The target is a CGGC domain-containing protein from Archaeoglobaceae, possibly just one domain of it. The site joins an exposed, charged loop to nearby strands and helices, and the binder is an antibody Fv. All structures and binding outcomes here are predictions, with no experimental measurement behind them.

Target sequence: MVKALIICCEKIRDRVCIGCERCLTAARERLGNFEKFDKVDIVGILGCGGCPGFVIPRLKLYKKWIEGFDDFDVVFIGNCIKAATSMGGCPMNLDKLVETVKNFTNKEVIVGTHPW

Starting design: VH: EVQLVESGGGLVQPGGSLRLSCAASGFTFRTFSMNWVRQAPGKGLEWVGEIATPLLKYTTHYAESVKGRFTISRDDSKNSLYLQMNSLKTEDTAVYYCARDPVGYYTTTSDNYPEAPWGQGTTVTVSS VL: DIVMTQTPLSLSVTPGQPASISCKSSQSLLKRYRPNRLNWVLQKPGQSPQRLIYEASNRDSGVPDRFSGSGSGTDFTLKISRVEAEDVGVYYCMQTLRGFTFGQGTKLEIK

Modelled complex:
């Protein structure tokens, strides 16, 4: 079993992608980038904090909120962030975001979630 | 360019031991499960075993024919896969290949590993 | 465990004629929203194996378009529309859904 934290785009969350339903479905059914895991436990879904990227402050708040209980093993960057940075006018550099999150959390960071 | 290079093969007596190595390059090694595959002379391809990624805690699985005798390990800092073979039998005589799982997980937007190369293999001969 | 069964185990084909190889798996290789976890591999005489087809129907780079893969779920077919001398070797189907499992191989020869 792997504990996963998802980072999503605040501009798309609950405006285009309602309830993060596609990420939750993909994790539950082990579809897309969850395929190789035997069981996935989504421990949280964090917004990006808006441009130019407040992901690190959001991760700090999350770690404080859980107080070390239910720590995560891996971070997924949601398809919504991929779309926002490629076509949606988000100025974040996605590869730099991945590097920054990996350096801060010392966890693997996987780009993309569901396959649809 | 994705490359896999096997080494460490040789001649060994039944009951002996041998350690094979596989050097990987051209892809993010830690994000893929890795496999050993062998081919006895004049025979088909046979899966030997696999080792999962660090994220999946290096979980291993083995073919029944080698379970208990062979141990797969990996060193992600050296991009290397290993096969420790103990209690060797004549039926273990084969060319041994390492093979990457065609599906890994991606850590950059540019990660795309469509290649699935096979190395030249390394030959293990178990005979008196 | 997933068992892969190839037929025929041997083919002797006149150059320029078609060839067809069947592969059946004991379990479905199809994932929802993902292509079938089935590859075709060719081992030419004296060489290492090389992948020809991935995800049941996609040709690898440099593979001639006379090779085509089809099928889904449990039944898969590799076709060569016009066999050439360079196509001799042993063809394996290979599942990649859980570990690797290979068919017995089909030896293609020119008569």
């Amino acid at each position: 079993m792997v504990k996963a934290l998802i980072i999503c785009c605040e501009k798309i969350r609950d405006r285009v992608c309602i309830g993060c339903e596609r990420c939750l479905t993909a994790a539950r059914e082990r579809l897309g980038n969850f395929e190789k895991f035997d069981k996935v436990d989504i421990v949280g879904i964090l917004g990006c904090g808006g441009c130019p990227g407040f992901v690190i402050p959001r991760l700090k708040l999350y770690k404080k909120w859980i107080e070390g209980f239910d720590d995560f093993d891996v971070v997924f960057i949601g398809n919504c962030i991929k779309a926002a940075t490629s076509m949606g006018g988000c100025p974040m550099n996605l590869d730099k975001l991945v590097e920054t999150v990996k350096n801060f959390t010392n966890k693997e960071v996987i780009v993309g979630t569901h396959p649809w | 360019e994705v490359q896999l290079v096997e080494s460490g093969g040789g001649l060994v007596q039944p009951g002996g031991s041998l350690r094979l190595s596989c050097a990987a390059s051209g892809f993010t090694f830690r994000t893929f499960s890795m496999n050993w595959v062998r081919q006895a002379p004049g025979k088909g391809l046979e899966w030997v075993g696999e080792i999962a990624t660090p994220l999946l805690k290096y979980t291993t699985h083995y073919a029944e024919s080698v379970k208990g005798r062979f141990t797969i390990s990996r060193d992600d800092s050296k991009n290397s896969l290993y096969l420790q073979m103990n209690s060797l039998k004549t039926e273990d005589t084969a060319v041994y290949y390492c093979a990457r799982d065609p599906v890994g997980y991606y850590t950059t937007t540019s990660d795309n590993y469509p290649e699935a190369p096979w190395g030249q293999g390394t030959t293990v001969t178990v005979s008196s | 465990d997933i068992v892969m069964t190839q037929t025929p185990l041997s083919l002797s084909v006149t150059p320029g004629q078609p060839a067809s190889i069947s592969c059946k798996s004991s379990q479905s290789l199809l994932k929802r929203y993902r292509p079938n976890r089935l590859n075709w591999v060719l081992q030419k005489p004296g060489q290492s194996p090389q992948r020809l087809i991935y995800e049941a129907s996609n040709r690898d780079s440099g593979v001639p378009d006379r090779f085509s893969g089809s099928g889904s779920g449990t039944d898969f077919t590799l076709k060569i529309s016009r066999v050439e001398a360079e196509d001799v070797g042993v063809y394996y189907c290979m599942q990649t859904l859980r570990g690797f499992t290979f068919g017995q191989g089909t030896k293609l020869e020119i008569k």

Numbering runs sequentially along each chain. At the start, heavy-chain L55 and L56 rest against target F37, while CDR-H3 stretches from target K36 to V111 and D95. Light-chain CDR-L1 arginines pair with target E29 and E35. Each variant is built on the best design so far, the incumbent, and compared with it.

## Variant 1

What follows from heavy-chain L56V in CDR-H2 together with light-chain R34Q in CDR-L1?

Result: Predicted affinity rises, and both mutations are kept. The smaller valine still touches target F37. Glutamine trades arginine's salt bridge with target E35 for a hydrogen bond, bonds to the target G32 backbone, and lies against target L31 and P115. Light-chain K31 also gains contacts with target R30 and L31. This broader fit may explain the gain, though neither mutation is tested alone.

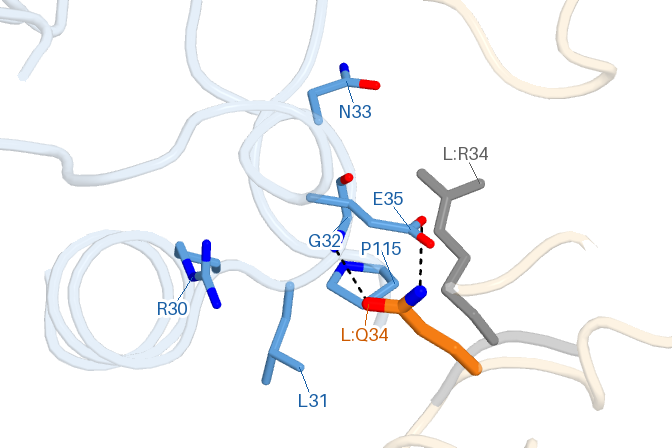
Light-chain R34Q near target L31, G32, E35 and P115, with the old side chain gray, the new one orange and target residues blue. Each close-up shows one of several predicted models, with close polar atoms joined by dashes; the text counts only contacts that most of the models share.

## Variant 2

How do two new aromatics fare, heavy-chain V56W and light-chain R32Y?

Result: Computed binding goes down sharply. The variant cannot be placed reliably, so only the old contacts offer clues. Tryptophan may be too bulky where valine meets target F37, and neutral tyrosine cannot replace the CDR-L1 salt bridge to target E29.

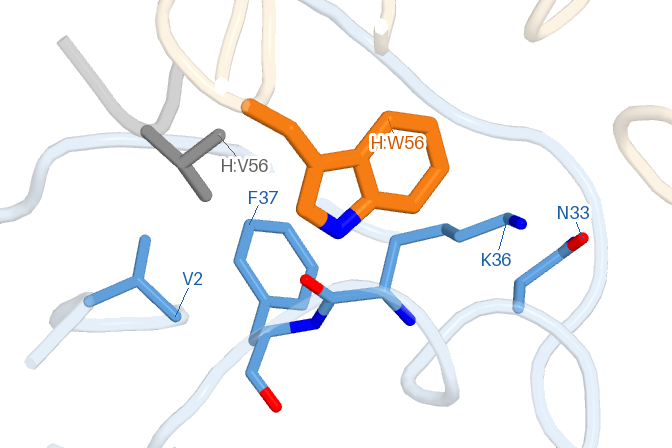
Heavy-chain V56W with target V2, N33, K36 and F37.

## Variant 3

What about heavy-chain R30K in CDR-H1, paired with light-chain Y33S in CDR-L1?

Result: This pair underperforms badly in silico, and no dependable binding geometry emerges. In the incumbent, the arginine forms a salt bridge with target E108 and the tyrosine leans on target W116. Lysine keeps the charge but alters reach, while serine removes the ring. Either could be responsible.

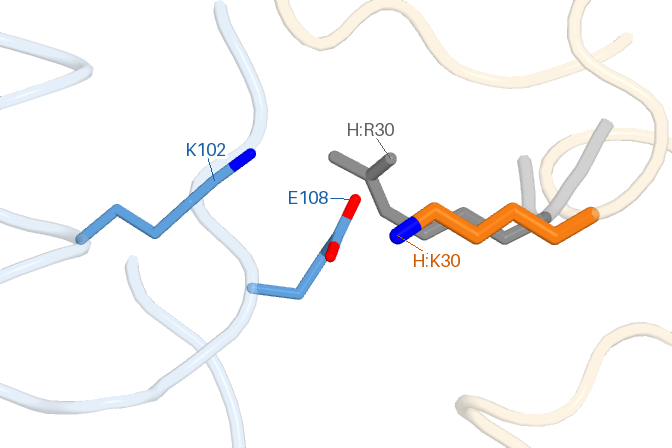
Heavy-chain R30K beside target K102 and E108.

## Variant 4

Suppose the light chain takes R37N in CDR-L1 and T96Y in CDR-L3. Which way does the prediction move?

Result: The variant is much less likely to bind, by the model, and its placement is uncertain. Asparagine gives up arginine's salt bridge to target E35. Tyrosine may also crowd a spot where threonine only grazes target K36.

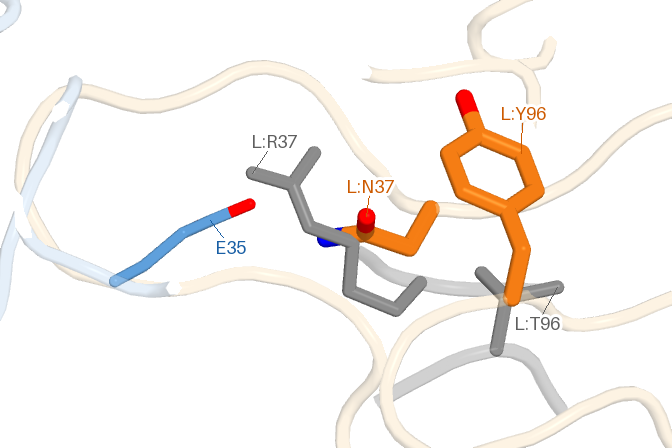
Light-chain R37N and T96Y with target E35.

## Variant 5

Does it matter if heavy-chain V103R puts a positive charge into CDR-H3?

Result: Predicted affinity is about unchanged, and the incumbent stays. Valine's packing against target K36 gives way to a salt bridge with target E35. The new attraction may merely repay the lost packing and the cost of stripping water from the charges.

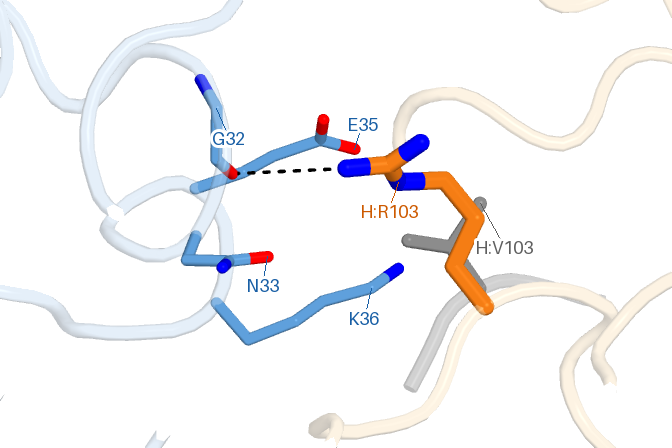
Heavy-chain V103R near target G32, N33, E35 and K36.

## Variant 6

What does heavy-chain V56F do by itself?

Result: Predicted affinity falls steeply. Valine sits against target F37, but with phenylalanine no convincing complex forms. Although aromatic rings often pack well together, this position probably lacks room for one, a reading that also fits the tryptophan variant.

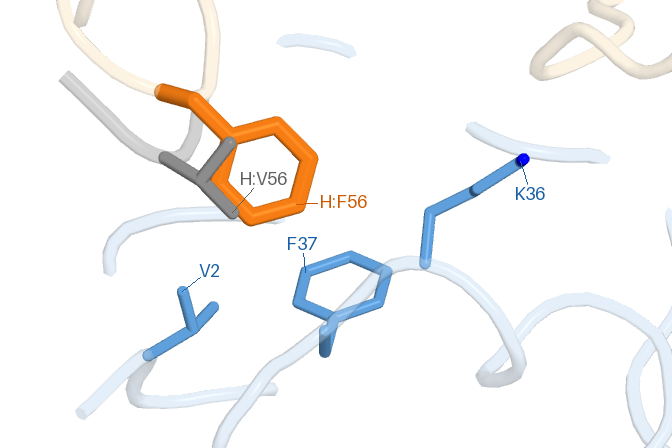
Heavy-chain V56F with target V2, K36 and F37.

## Variant 7

What comes of heavy-chain S33N in CDR-H1?

Result: The mutation is expected to enhance affinity and joins the incumbent. Serine has no consistent target contact, whereas the longer asparagine just reaches target K36. Heavy-chain Y105 also gains a hydrogen bond to target E108, so the benefit may come partly from settling the neighbouring CDR-H3.

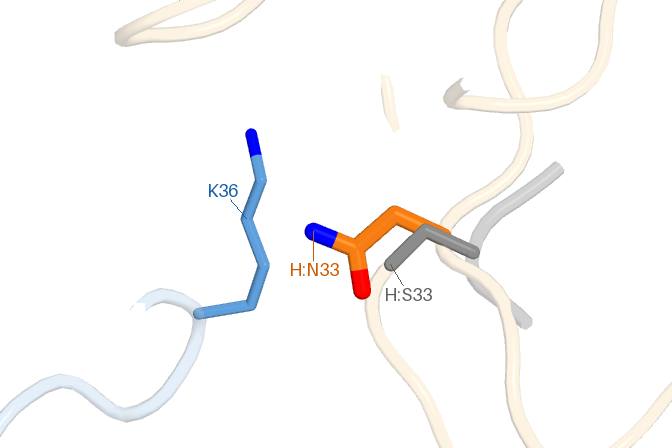
Heavy-chain S33N beside target K36.

## Variant 8

How does the design respond to heavy-chain P54K in CDR-H2 and light-chain L30V in CDR-L1?

Result: Computed binding goes up, and both are carried forward. Neither position steadily touches the target before or after, so direct contacts do not explain this. Heavy-chain L55 now also meets target E108, perhaps because replacing proline lets the loop adjust, but the two mutations' shares are unknown.

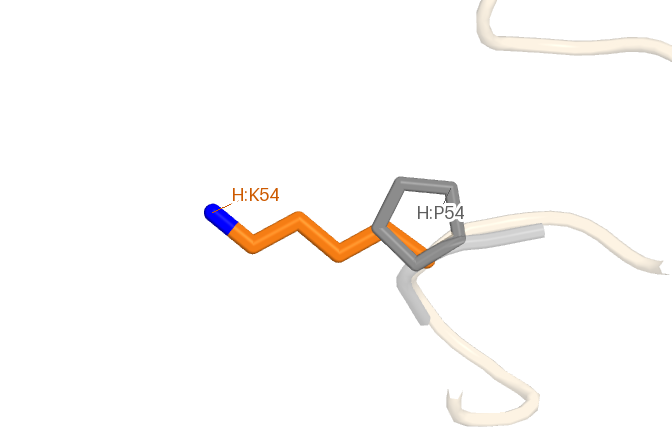
Heavy-chain P54K, with no target residue near enough to be drawn.

## Variant 9

What happens when CDR-H2 receives both heavy-chain L55D and V56I?

Result: Together they are expected to reduce affinity greatly, and the bound arrangement is unresolved. Leucine covers target F37, V74 and E108, so aspartate would bring negative charge to a largely hydrophobic patch beside another acid. Isoleucine adds bulk where valine meets target F37 and D38, which may contribute.

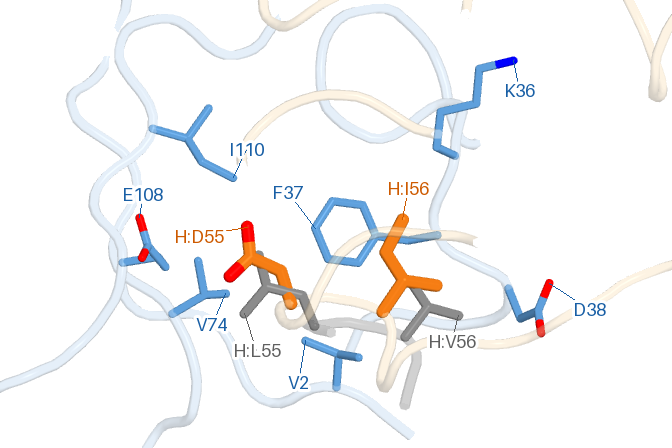
Heavy-chain L55D and V56I among target F37, D38, V74 and E108.

## Variant 10

Where do heavy-chain Y105W and T108Q, both in CDR-H3, take the design?

Result: In silico, it underperforms by a wide margin. Tryptophan retains tyrosine's contacts with target F37 and I110 but loses both the packing and the hydrogen bond to target E108. Glutamine brushes target D95, as threonine does, but misses target V111. Elsewhere, heavy-chain T109 leaves target L94. New packing between heavy-chain R30 and target E108 apparently cannot offset these losses.

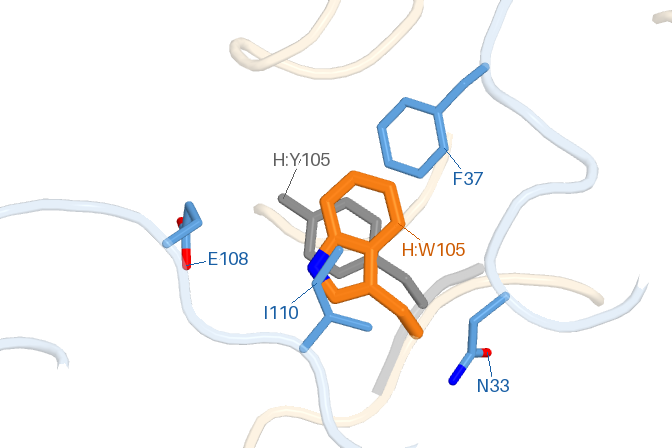
Heavy-chain Y105W with target N33, F37, E108 and I110.

## Variant 11

What is the effect of heavy-chain L55W in CDR-H2 with heavy-chain T107I in CDR-H3?

Result: Computed binding holds roughly level, so the incumbent remains. Tryptophan keeps leucine's partners and adds target D73 and I110, while isoleucine exchanges several faint contacts for firmer packing on target E108. However, heavy-chain Y105 loses its hold on target E108, and heavy-chain D101 its packing against target K36. Gains and losses plausibly cancel.

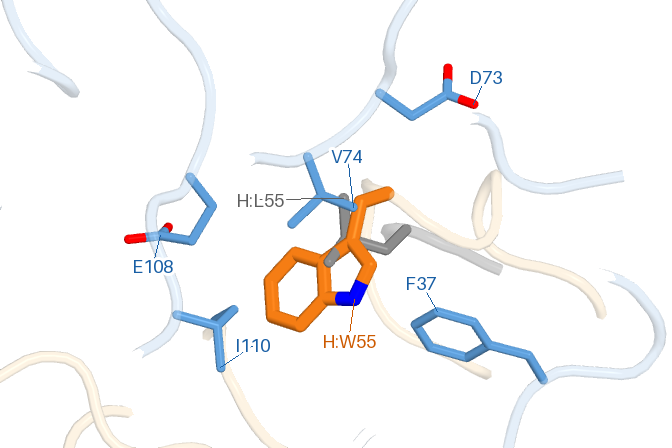
Heavy-chain L55W among target F37, D73, V74, E108 and I110.

## Variant 12

And if heavy-chain Y105R is combined with light-chain R32M?

Result: Predicted affinity falls a long way, with no trustworthy placement on the target. Arginine could in principle pair with target E108, but it may substitute poorly for a ring lying against target F37 and I110. Methionine also forfeits the salt bridge to target E29.

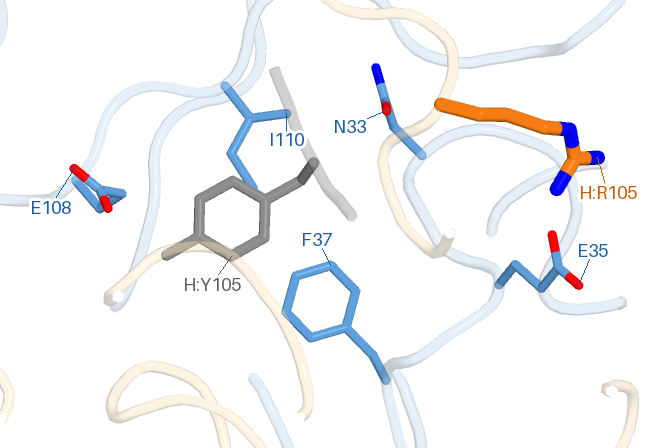
Heavy-chain Y105R, overlaid on the earlier design's pose, near target N33, E35, F37, E108 and I110.

## Variant 13

How does heavy-chain T107I behave alongside light-chain Y33N?

Result: This variant outperforms the incumbent in silico and replaces it. Isoleucine, like threonine, only skims target V98, E108, V109 and V111. Asparagine abandons tyrosine's contact with target W116, and light-chain Q34 lets go of target L31 and G32. Meanwhile heavy-chain V103 gains target E35, and heavy-chain Y105 and Y106 engage target N33. A closer CDR-H3 fit may outweigh the light-chain losses, though neither mutation can take sole credit.

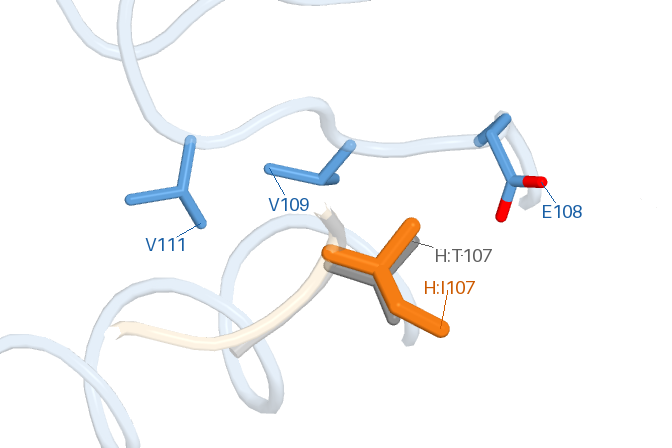
Heavy-chain T107I near target E108, V109 and V111.

## Variant 14

What should we expect from heavy-chain Y105Q plus light-chain T96S?

Result: By the model, binding becomes far less likely, and the complex is poorly defined. Glutamine probably cannot fill the space tyrosine occupies among target N33, F37, E108 and I110. The threonine makes a backbone hydrogen bond with target K36, which serine might preserve, but its effect is not isolated.

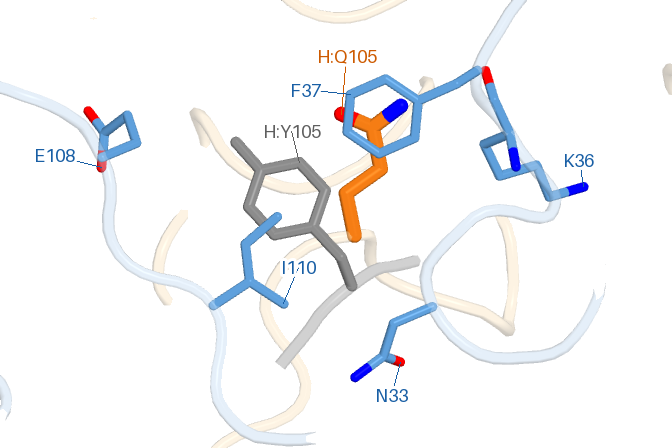
Heavy-chain Y105Q with target N33, K36, F37, E108 and I110.

## Variant 15

What does one extra carbon do in heavy-chain V103L?

Result: Computed binding goes down markedly, and valine stays. Both side chains contact target E35 and K36, yet with leucine, heavy-chain Y105 loses target N33 and light-chain K31 loses a hydrogen bond to the target E29 backbone. Since the longer arginine is tolerated in an earlier incumbent, leucine's branching is a likelier cause than size alone.

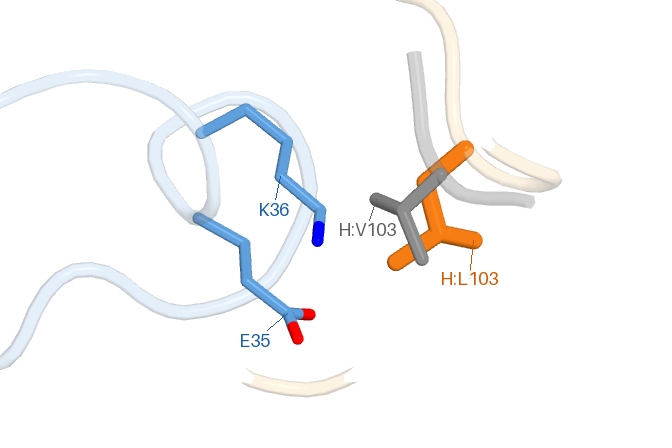
Heavy-chain V103L beside target E35 and K36.

## What the target wants

The best design is variant 13, whose predicted binding is far better than the starting design's. It carries heavy-chain S33N, P54K, L56V and T107I, and light-chain L30V, Y33N and R34Q.

Final design: VH: EVQLVESGGGLVQPGGSLRLSCAASGFTFRTFNMNWVRQAPGKGLEWVGEIATKLVKYTTHYAESVKGRFTISRDDSKNSLYLQMNSLKTEDTAVYYCARDPVGYYITTSDNYPEAPWGQGTTVTVSS VL: DIVMTQTPLSLSVTPGQPASISCKSSQSLVKRNQPNRLNWVLQKPGQSPQRLIYEASNRDSGVPDRFSGSGSGTDFTLKISRVEAEDVGVYYCMQTLRGFTFGQGTKLEIK

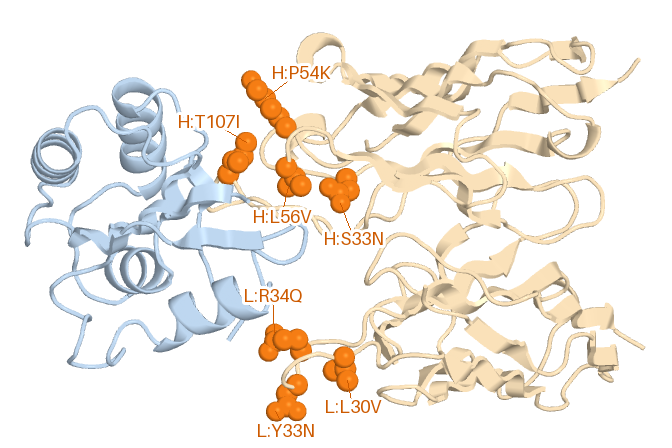
The whole final complex, with the target pale blue, the binder pale orange and side chains that differ from the start as orange spheres.

The predictions favor hydrophobic cover around target F37. That means a compact valine at heavy-chain 56, leucine or possibly tryptophan at heavy-chain 55, and tyrosine at heavy-chain 105, which also hydrogen-bonds to target E108. Heavy-chain V103 fits against the target's charged loop, while heavy-chain Y106 and T109, never mutated here, bond to target V111 and D95.

Around this core, they favor complementary charges: heavy-chain R30 with target E108, heavy-chain D101 with target K36, light-chain R32 with target E29, and light-chain R37 with target E35. Neutral amides serve at light-chain 33 and 34 and heavy-chain 33.

They disfavor aromatics at heavy-chain 56 and leucine at heavy-chain 103. On the weaker evidence of paired mutations, they also argue against aspartate at heavy-chain 55, replacing heavy-chain Y105, and giving up any of those three salt-bridging arginines.